Scientist: The target is 4-hydroxybenzoyl-CoA thioesterase from Pseudomonadota: MHFRMPQKVTFKYCDPAGMVFYPRYFEMINDAIEAMFDAVLGWPFEEIHKDRSVPTAAIEVRFDAPSRHGDLLHLDLTLMRIGRTSMALQSQAACAAETRFRAEQTLVCVGPDGRPEPWPDPVRDKVTKLLEGRP

The starting antibody Fv is: VH: QITLKESGPTLVKPTQTLTLTCTVSGFDLTKYSVHWIRQPPGKALEWLGVIRRYDTKYYNAAFMSRLTITKDNSKNQVVLTMNNMDPVDTATYYCARSENVGRPLAYWGQGTLVTVSS VL: DIQMTQSPSSLSASVGDRVTITCKASQDIIILLAWYQQKPGKAPKLLIYDADDRFTGVPDRFSGSGYGTDFTFTISSLQPEDIATYFCQQYRFKTYTFGQGTKLEIK

Structure prediction before any mutation:
Amino acid sequence: MHFRMPQKVTFKYCDPAGMVFYPRYFEMINDAIEAMFDAVLGWPFEEIHKDRSVPTAAIEVRFDAPSRHGDLLHLDLTLMRIGRTSMALQSQAACAAETRFRAEQTLVCVGPDGRPEPWPDPVRDKVTKLLEGRP
Amino acid sequence: QITLKESGPTLVKPTQTLTLTCTVSGFDLTKYSVHWIRQPPGKALEWLGVIRRYDTKYYNAAFMSRLTITKDNSKNQVVLTMNNMDPVDTATYYCARSENVGRPLAYWGQGTLVTVSS
Amino acid sequence: DIQMTQSPSSLSASVGDRVTITCKASQDIIILLAWYQQKPGKAPKLLIYDADDRFTGVPDRFSGSGYGTDFTFTISSLQPEDIATYFCQQYRFKTYTFGQGTKLEIK
């Protein structure tokens, strides 16, 4: 994996039975992606959103086991491929050794008119190095 | 080197069940999706279905009542089962790999022709 | 289901001609569209993905463009070895859909 984000299951993520309500996992996934863009790619969302955006074009999630209020999750992100305007990534959440969900998604870099635009060269360079396995 | 190879019967009688095996090499079925596609002679490609790296399956609605895709990660095999074959199901059957949801089919098997006749 | 409509269904052109094939999606697929070349008796070969990105080893006479629902595939200067059927294919949704194909012949 290329980025790990700890995530405690706080009350706001839970239904009345104390289990994570599934749309909250999408919030966790997005928060982890935003953190990775900042910490790993050097292009935080607040800079992106000045003149671009990075919408999700496709996403699929498998929910393997429930998560409960108080659980300590780790969200692991793995970059799979970068194209001219697209990026494929996978995410996984686990509590200790138990997988809670797994996701796949494709992001597209788009300009203010919603049309695809190339990734900035520094971002492409960093992703390319991660895909080559360099430390 | 990434390879996919389809194997199974080349002749099937009407009403019988077709079983085809896609044997993969050079990649891990726990990390990639495998699709089945067919092509009747002289006609367009028809997407049949996919099995995701985590065993989630999606099928073309036109075939889902008689189509099953399974896999065995340890044997590097993805299996297509299609019930109640008919002469109109005569086609070349391909397996192909994609990397992720929202990705194209970059690697294909050579295909295997299956003829359905009495 | 998403339908993919290709035009034309067949095409004859001379060596050196510019060839254009179009593909229309029944729903917005953003850029998640590929173009494949298929020669007789062979499996399809990926040429263009994400609407305009050439796959590794594909000659630069092959190109794609488009976004949303309307897509174009172009061969800038037709070569004899480009005789094939060309398919577009969407991959935005859980089910994948191919266009009906365009047979390309040399005059």
């Amino acid at each position: 994996m290329h980025f790990r984000m700890p995530q405690k299951v706080t009350f706001k993520y839970c239904d009345p039975a104390g289990m994570v309500f599934y749309p909250r996992y999408f919030e966790m996934i997005n928060d982890a992606i935003e953190a990775m863009f900042d910490a790993v790619l050097g292009w935080p969302f607040e800079e992106i959103h000045k003149d671009r955006s990075v919408p999700t074009a496709a996403i699929e999630v498998r929910f393997d086991a429930p998560s409960r209020h108080g659980d300590l999750l780790h969200l692991d992100l793995t970059l799979m491929r970068i194209g001219r305007t697209s990026m494929a990534l996978q995410s996984q959440a686990a509590c200790a050794a138990e997988t809670r969900f797994r996701a796949e998604q494709t992001l597209v870099c788009v300009g203010p008119d919603g049309r695809p635009e190339p990734w900035p060269d520094p971002v492409r360079d960093k992703v390319t190095k991660l895909l080559e396995g360099r430390p | 080197q990434i390879t996919l190879k389809e194997s199974g019967p080349t002749l099937v009688k009407p009403t019988q069940t077709l079983t085809l095996t896609c044997t993969v090499s050079g990649f891990d079925l726990t990390k990639y999706s495998v699709h089945w596609i067919r092509q009747p002679p002289g006609k367009a490609l028809e997407w049949l279905g996919v099995i995701r790296r985590y065993d989630t399956k999606y099928y073309n609605a036109a075939f889902m009542s008689r189509l099953t895709i399974t896999k065995d990660n340890s044997k590097n095999q993805v299996v297509l089962t299609m019930n109640n074959m008919d002469p109109v199901d005569t086609a070349t059957y391909y397996c192909a790999r994609s990397e992720n949801v929202g990705r194209p089919l970059a690697y294909w098997g050579q295909g295997t022709l299956v003829t359905v006749s009495s | 289901d998403i339908q993919m409509t290709q035009s034309p269904s067949s095409l004859s052109a001379s060596v050196g001609d510019r060839v254009t094939i179009t593909c229309k999606a029944s729903q917005d697929i953003i850029i998640l569209l590929a173009w494949y070349q298929q020669k007789p008796g062979k499996a399809p070969k990926l040429l263009i993905y994400d609407a305009d990105d050439r796959f590794t080893g594909v000659p630069d006479r092959f190109s794609g463009s488009g976004y949303g629902t309307d897509f174009t595939f172009t061969i800038s200067s037709l070569q004899p070895e480009d005789i094939a059927t060309y398919f577009c294919q969407q991959y935005r949704f859980k089910t994948y859909t191919f266009g009906q194909g365009t047979k390309l012949e040399i005059k």

Where do they meet?

Colleague: On target strands and neighboring loops. All structures and binding outcomes here are computed, with no experiment behind them. H: and L: mark the antibody's heavy and light chains, each numbered sequentially; unprefixed residues are the target's.

CDR-H2 faces the acidic Glu60 and Glu104, while CDR-H3 lies along Glu104 to Thr106. CDR-L1 reaches Ala57 and Pro116, and CDR-L2 meets the basic stretch from Arg81 to Arg84. Each step mutates the template, the best design so far.

Scientist: What happens with H:R53T, H:Y58R, H:R103D and L:L32Y?

Colleague: They bring a large predicted loss. In CDR-H2, threonine cannot reproduce H:Arg53's salt bridge to Glu104, and H:Tyr58's hydrogen bond to Glu60 is also at stake. The variant has no reliable placement, so its contacts are unknown.

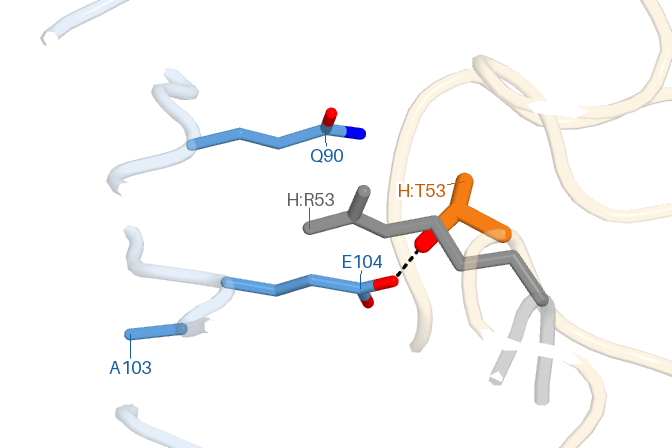
H:R53T near Gln90, Ala103 and Glu104, with the old side chain gray, the new one orange and target residues blue. These views use one predicted model apiece and draw its polar contacts as dashes; the text goes by what most predictions agree on, which may be fewer bonds.

Scientist: And H:R53K, L:I30L and L:R92D?

Colleague: That scores below the template. H:Lys53 keeps the Glu104 salt bridge but lacks arginine's hydrogen bonds to Gln90 and the Ala103 backbone. In CDR-L3, L:Asp92 loses the bond to Ala57's backbone. L:Leu30 adds contact with Val108, apparently too little to compensate.

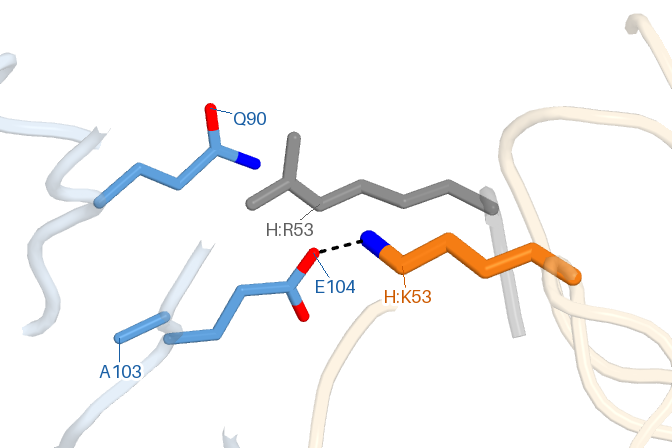
H:R53K beside Gln90, Ala103 and Glu104.

Scientist: What about H:R52S, L:D53L, L:F55R and L:R92Q?

Colleague: They are predicted to impair binding severely, and no dependable pose emerges. Serine cannot replace H:Arg52's salt bridge to Glu60. CDR-L2 also loses an acid that contacts Arg84 and gains an arginine, plausibly a poor match for that basic stretch.

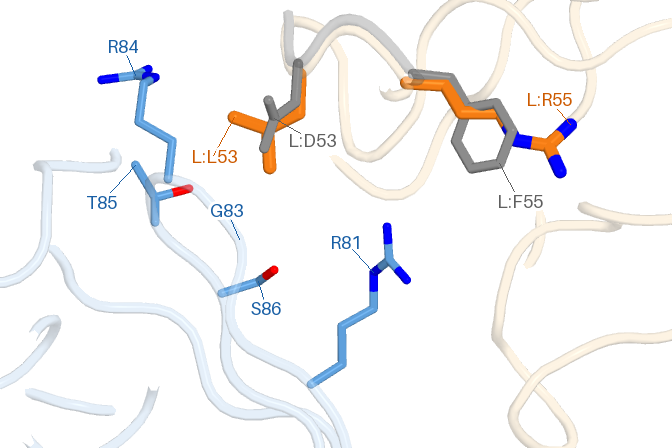
L:D53L and L:F55R, overlaid on the template's pose, near Arg81, Arg84 and Ser86.

Scientist: How do L:D52W, L:D53E and L:R92F fare?

Colleague: Far below the template. Bulky aromatics replace L:Asp52, which pairs with Arg84, and L:Arg92, which bonds to Ala57's backbone. Losing those polar links may matter, but the new arrangement is too uncertain to tell.

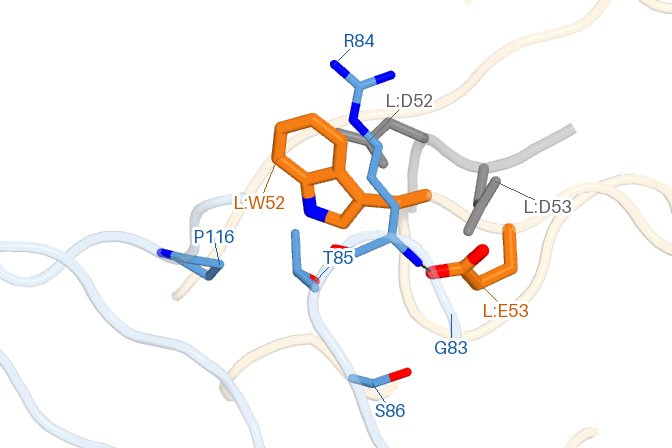
L:D53E and L:D52W with Arg84, Ser86 and Pro116.

Scientist: What about H:R53Y, H:N100G, H:G102A and H:R103T?

Colleague: The modelled interface improves, and this becomes the template. H:Tyr53 rests against Gln90 and Glu104 and keeps the Ala103 backbone bond, while H:Arg52 takes over the Glu104 salt bridge. In CDR-H3, H:Gly100 gives up asparagine's hydrogen bonds, but H:Ala102 adds a methyl group and packs against Thr106. H:Thr103 removes a positive charge beside Arg81, probably easing repulsion. No mutation can be credited alone.

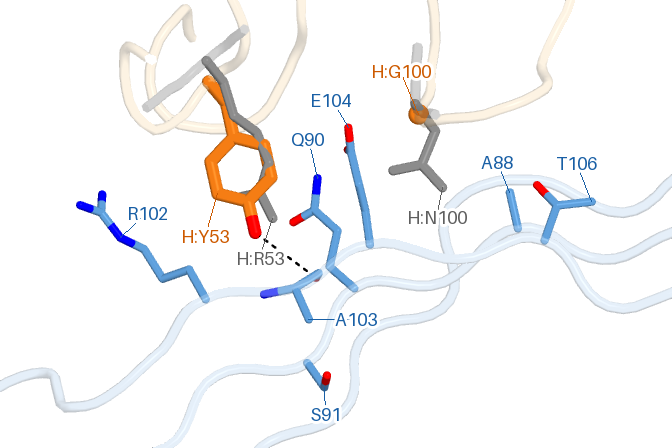
H:R53Y and H:N100G among Ala88, Gln90, Ala103 and Glu104.

Scientist: And H:K31E, H:Y54N and H:E99A?

Colleague: The modelled interface deteriorates sharply. In CDR-H1, H:Glu31 gains a salt bridge to Arg134. However, H:Asn54 lacks tyrosine's hydrogen bond to Glu60 and its packing against Glu104, while H:Ala99 in CDR-H3 loses contact with Arg81. Shortening those side chains seems to outweigh the new charge pair.

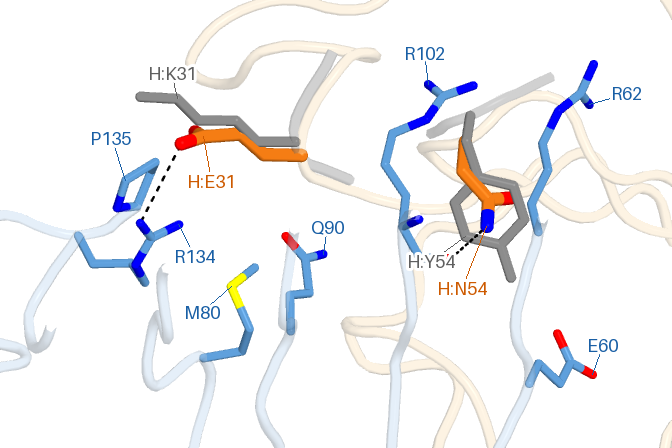
H:Y54N and H:K31E with Glu60, Arg62, Gln90 and Arg134.

Scientist: What follows from H:Y53F, H:Y54F, H:T103E and L:R92L?

Colleague: A large predicted loss, with no trustworthy pose. The template's tyrosines bond to Ala103's backbone and Glu60, and phenylalanine lacks their hydroxyl. H:Thr103 and L:Arg92 only graze the target. These contacts cannot identify the cause.

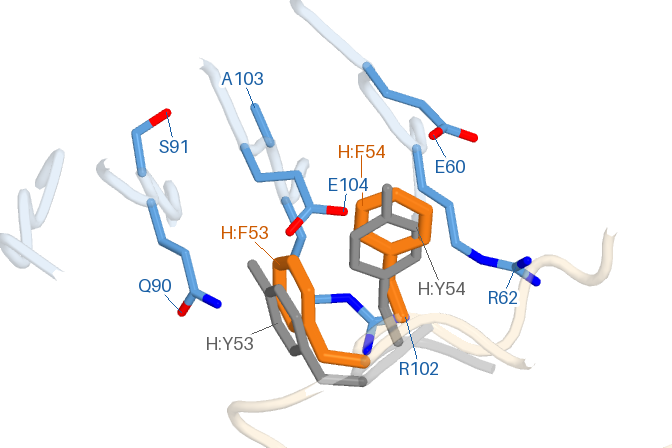
H:Y54F and H:Y53F near Glu60, Arg62, Ala103 and Glu104.

Scientist: How about H:D55N, H:Y58N and L:D50E?

Colleague: They are predicted to destabilize the complex. H:Asn55 remains marginal beside Arg62, and L:Glu50 preserves the Ser86 hydrogen bond. The likelier cost is at Glu60: the smaller H:Asn58 hardly reaches it, and H:Tyr54's hydrogen bond shifts to Glu104.

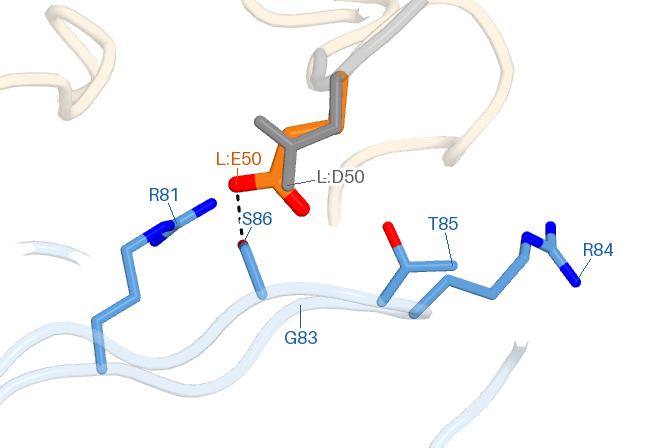
L:D50E beside Arg81, Arg84 and Ser86.

Scientist: And H:K31H, H:V101A, L:D50G and L:D53S?

Colleague: This step scores below the template. H:His31 keeps the backbone bond to Gln90, but H:Ala101 trades valine's packing against Ala58, Glu104 and Gln105 for contact with Glu60. L:Gly50 loses Ser86, and L:Ser53 still bonds to Arg84 without packing against it. The smaller residues probably fill the interface less well.

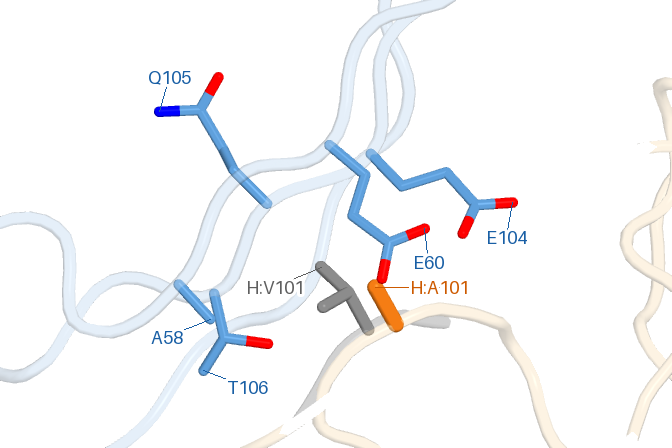
H:V101A among Ala58, Glu60, Glu104, Gln105 and Thr106.

Scientist: What do H:Y32E, H:Y53L, H:D55L and L:I31V do?

Colleague: They are predicted to impair binding greatly. In the template, H:Tyr32 lies against Met80, H:Tyr53 against Gln90 and Glu104, and L:Ile31 against Pro116. Removing broad aromatic surfaces could be costly, though the variant cannot be placed with confidence.

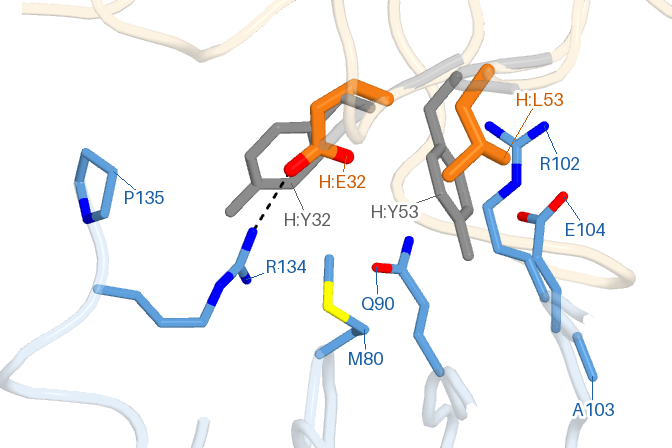
H:Y53L and H:Y32E with Met80, Gln90, Glu104 and Pro135.

Scientist: And H:Y54I, H:G100D, L:I30F and L:D52S?

Colleague: That scores far below the template, leaving the pose unresolved. It removes the side chains linking H:Tyr54 to Glu60 and L:Asp52 to Arg84. H:Asp100 might also put negative charge beside Glu104.

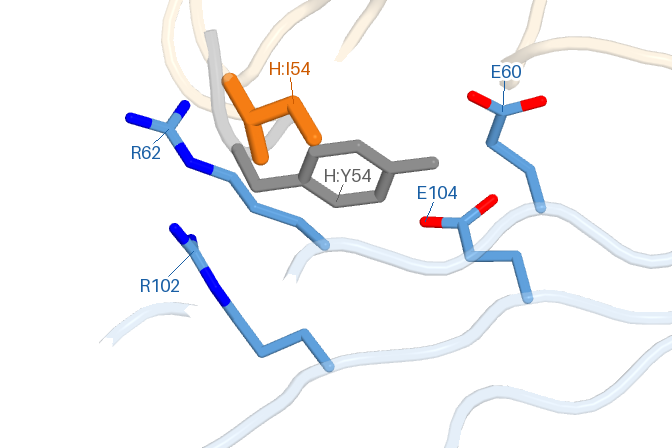
H:Y54I near Glu60, Arg62, Arg102 and Glu104.

Scientist: What about H:R52K, L:D50E and L:D52G?

Colleague: A predicted loss. H:Lys52 keeps the salt bridges to Glu60 and Glu104, and L:Glu50 adds one to Arg81, plus hydrogen bonds along the adjoining loop. L:Gly52 loses its pairing with Arg84, though L:Asp53 picks that up, and H:Tyr58 loses its Glu60 bond. With so much gained, the contacts do not readily explain the result.

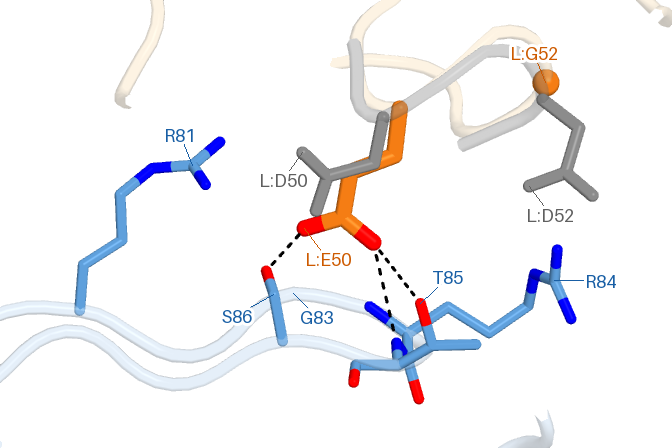
L:D50E and L:D52G beside Arg81, Arg84, Thr85 and Ser86.

Scientist: How do H:K31E, L:L32F and L:F55E fare?

Colleague: They are predicted to stabilize the complex greatly, and all enter the template. H:Glu31 keeps its backbone bond to Gln90 and pairs with Arg134. In CDR-L1, L:Phe32 packs against Ala57 and Thr106, where leucine only brushes Ala57. In CDR-L2, L:Glu55 turns a position without lasting contact into a salt bridge with Arg81. H:Tyr54 also gains a bond to Glu104.

Charge matching and fuller packing probably both help. Still, H:K31E also appears in an earlier large predicted loss, so its salt bridge guarantees nothing.

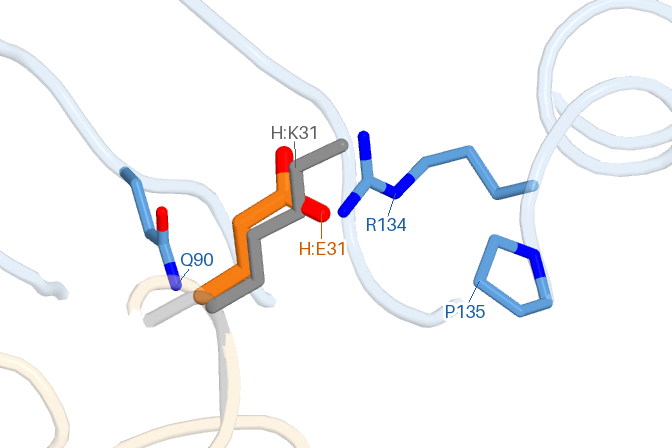
H:K31E with Gln90, Arg134 and Pro135.

Scientist: And H:Y53F, H:Y54F and H:E99Y?

Colleague: Predicted binding is essentially unchanged, so the template stays. The phenylalanines lose side-chain hydrogen bonds but pack more broadly. H:Tyr99 gives up the Arg81 salt bridge while lying against Met80 and Arg81, and H:Asp55 pairs with Arg102. The hydroxyls therefore look dispensable here. The earlier loss with both phenylalanines may reflect the accompanying mutations or the different template.

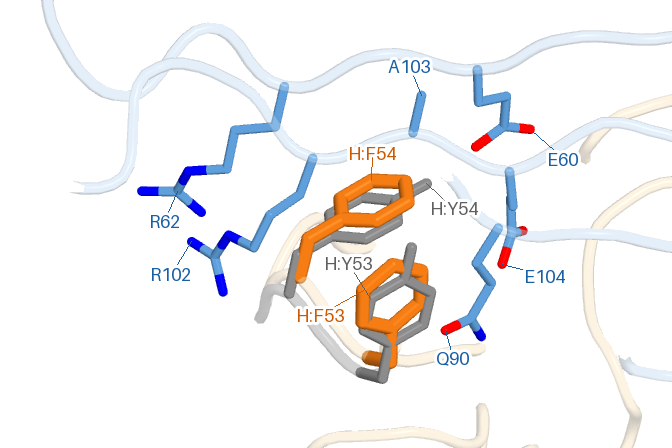
H:Y54F and H:Y53F among Glu60, Gln90, Arg102 and Glu104.

Scientist: Which design comes out best overall?

Colleague: The one carrying H:K31E, H:R53Y, H:N100G, H:G102A, H:R103T, L:L32F and L:F55E. It scores far above the start, with a confidently modelled interface: VH: QITLKESGPTLVKPTQTLTLTCTVSGFDLTEYSVHWIRQPPGKALEWLGVIRYYDTKYYNAAFMSRLTITKDNSKNQVVLTMNNMDPVDTATYYCARSEGVATPLAYWGQGTLVTVSS VL: DIQMTQSPSSLSASVGDRVTITCKASQDIIIFLAWYQQKPGKAPKLLIYDADDRETGVPDRFSGSGYGTDFTFTISSLQPEDIATYFCQQYRFKTYTFGQGTKLEIK

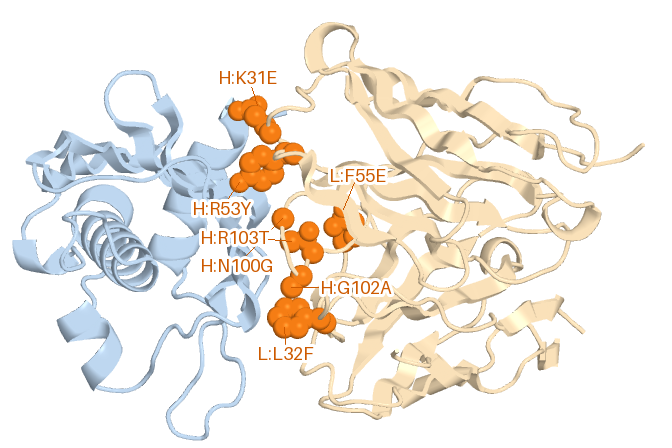
The final complex, with the target pale blue, the binder pale orange and side chains that differ from the start as orange spheres.

Scientist: So what does this target want from a binder?

Colleague: Around Glu60 and Glu104, the predictions favor a positive H:Arg52, aromatic rings at H:53 and H:54, and H:Tyr58 reaching Glu60. Along the strands, they favor hydrophobic packing from H:Val101 and L:Phe32. The target's arginines suit acids: H:Glu31 for Arg134, L:Glu55 for Arg81, and L:Asp52 with L:Asp53 for Arg84. At H:99, either glutamate or tyrosine can cover Arg81.

They disfavor combinations that remove the CDR-H2 rings, shrink H:Val101, strip acids from CDR-L2 or place positive charge near Arg81. Because every step combines mutations, each preference remains an inference.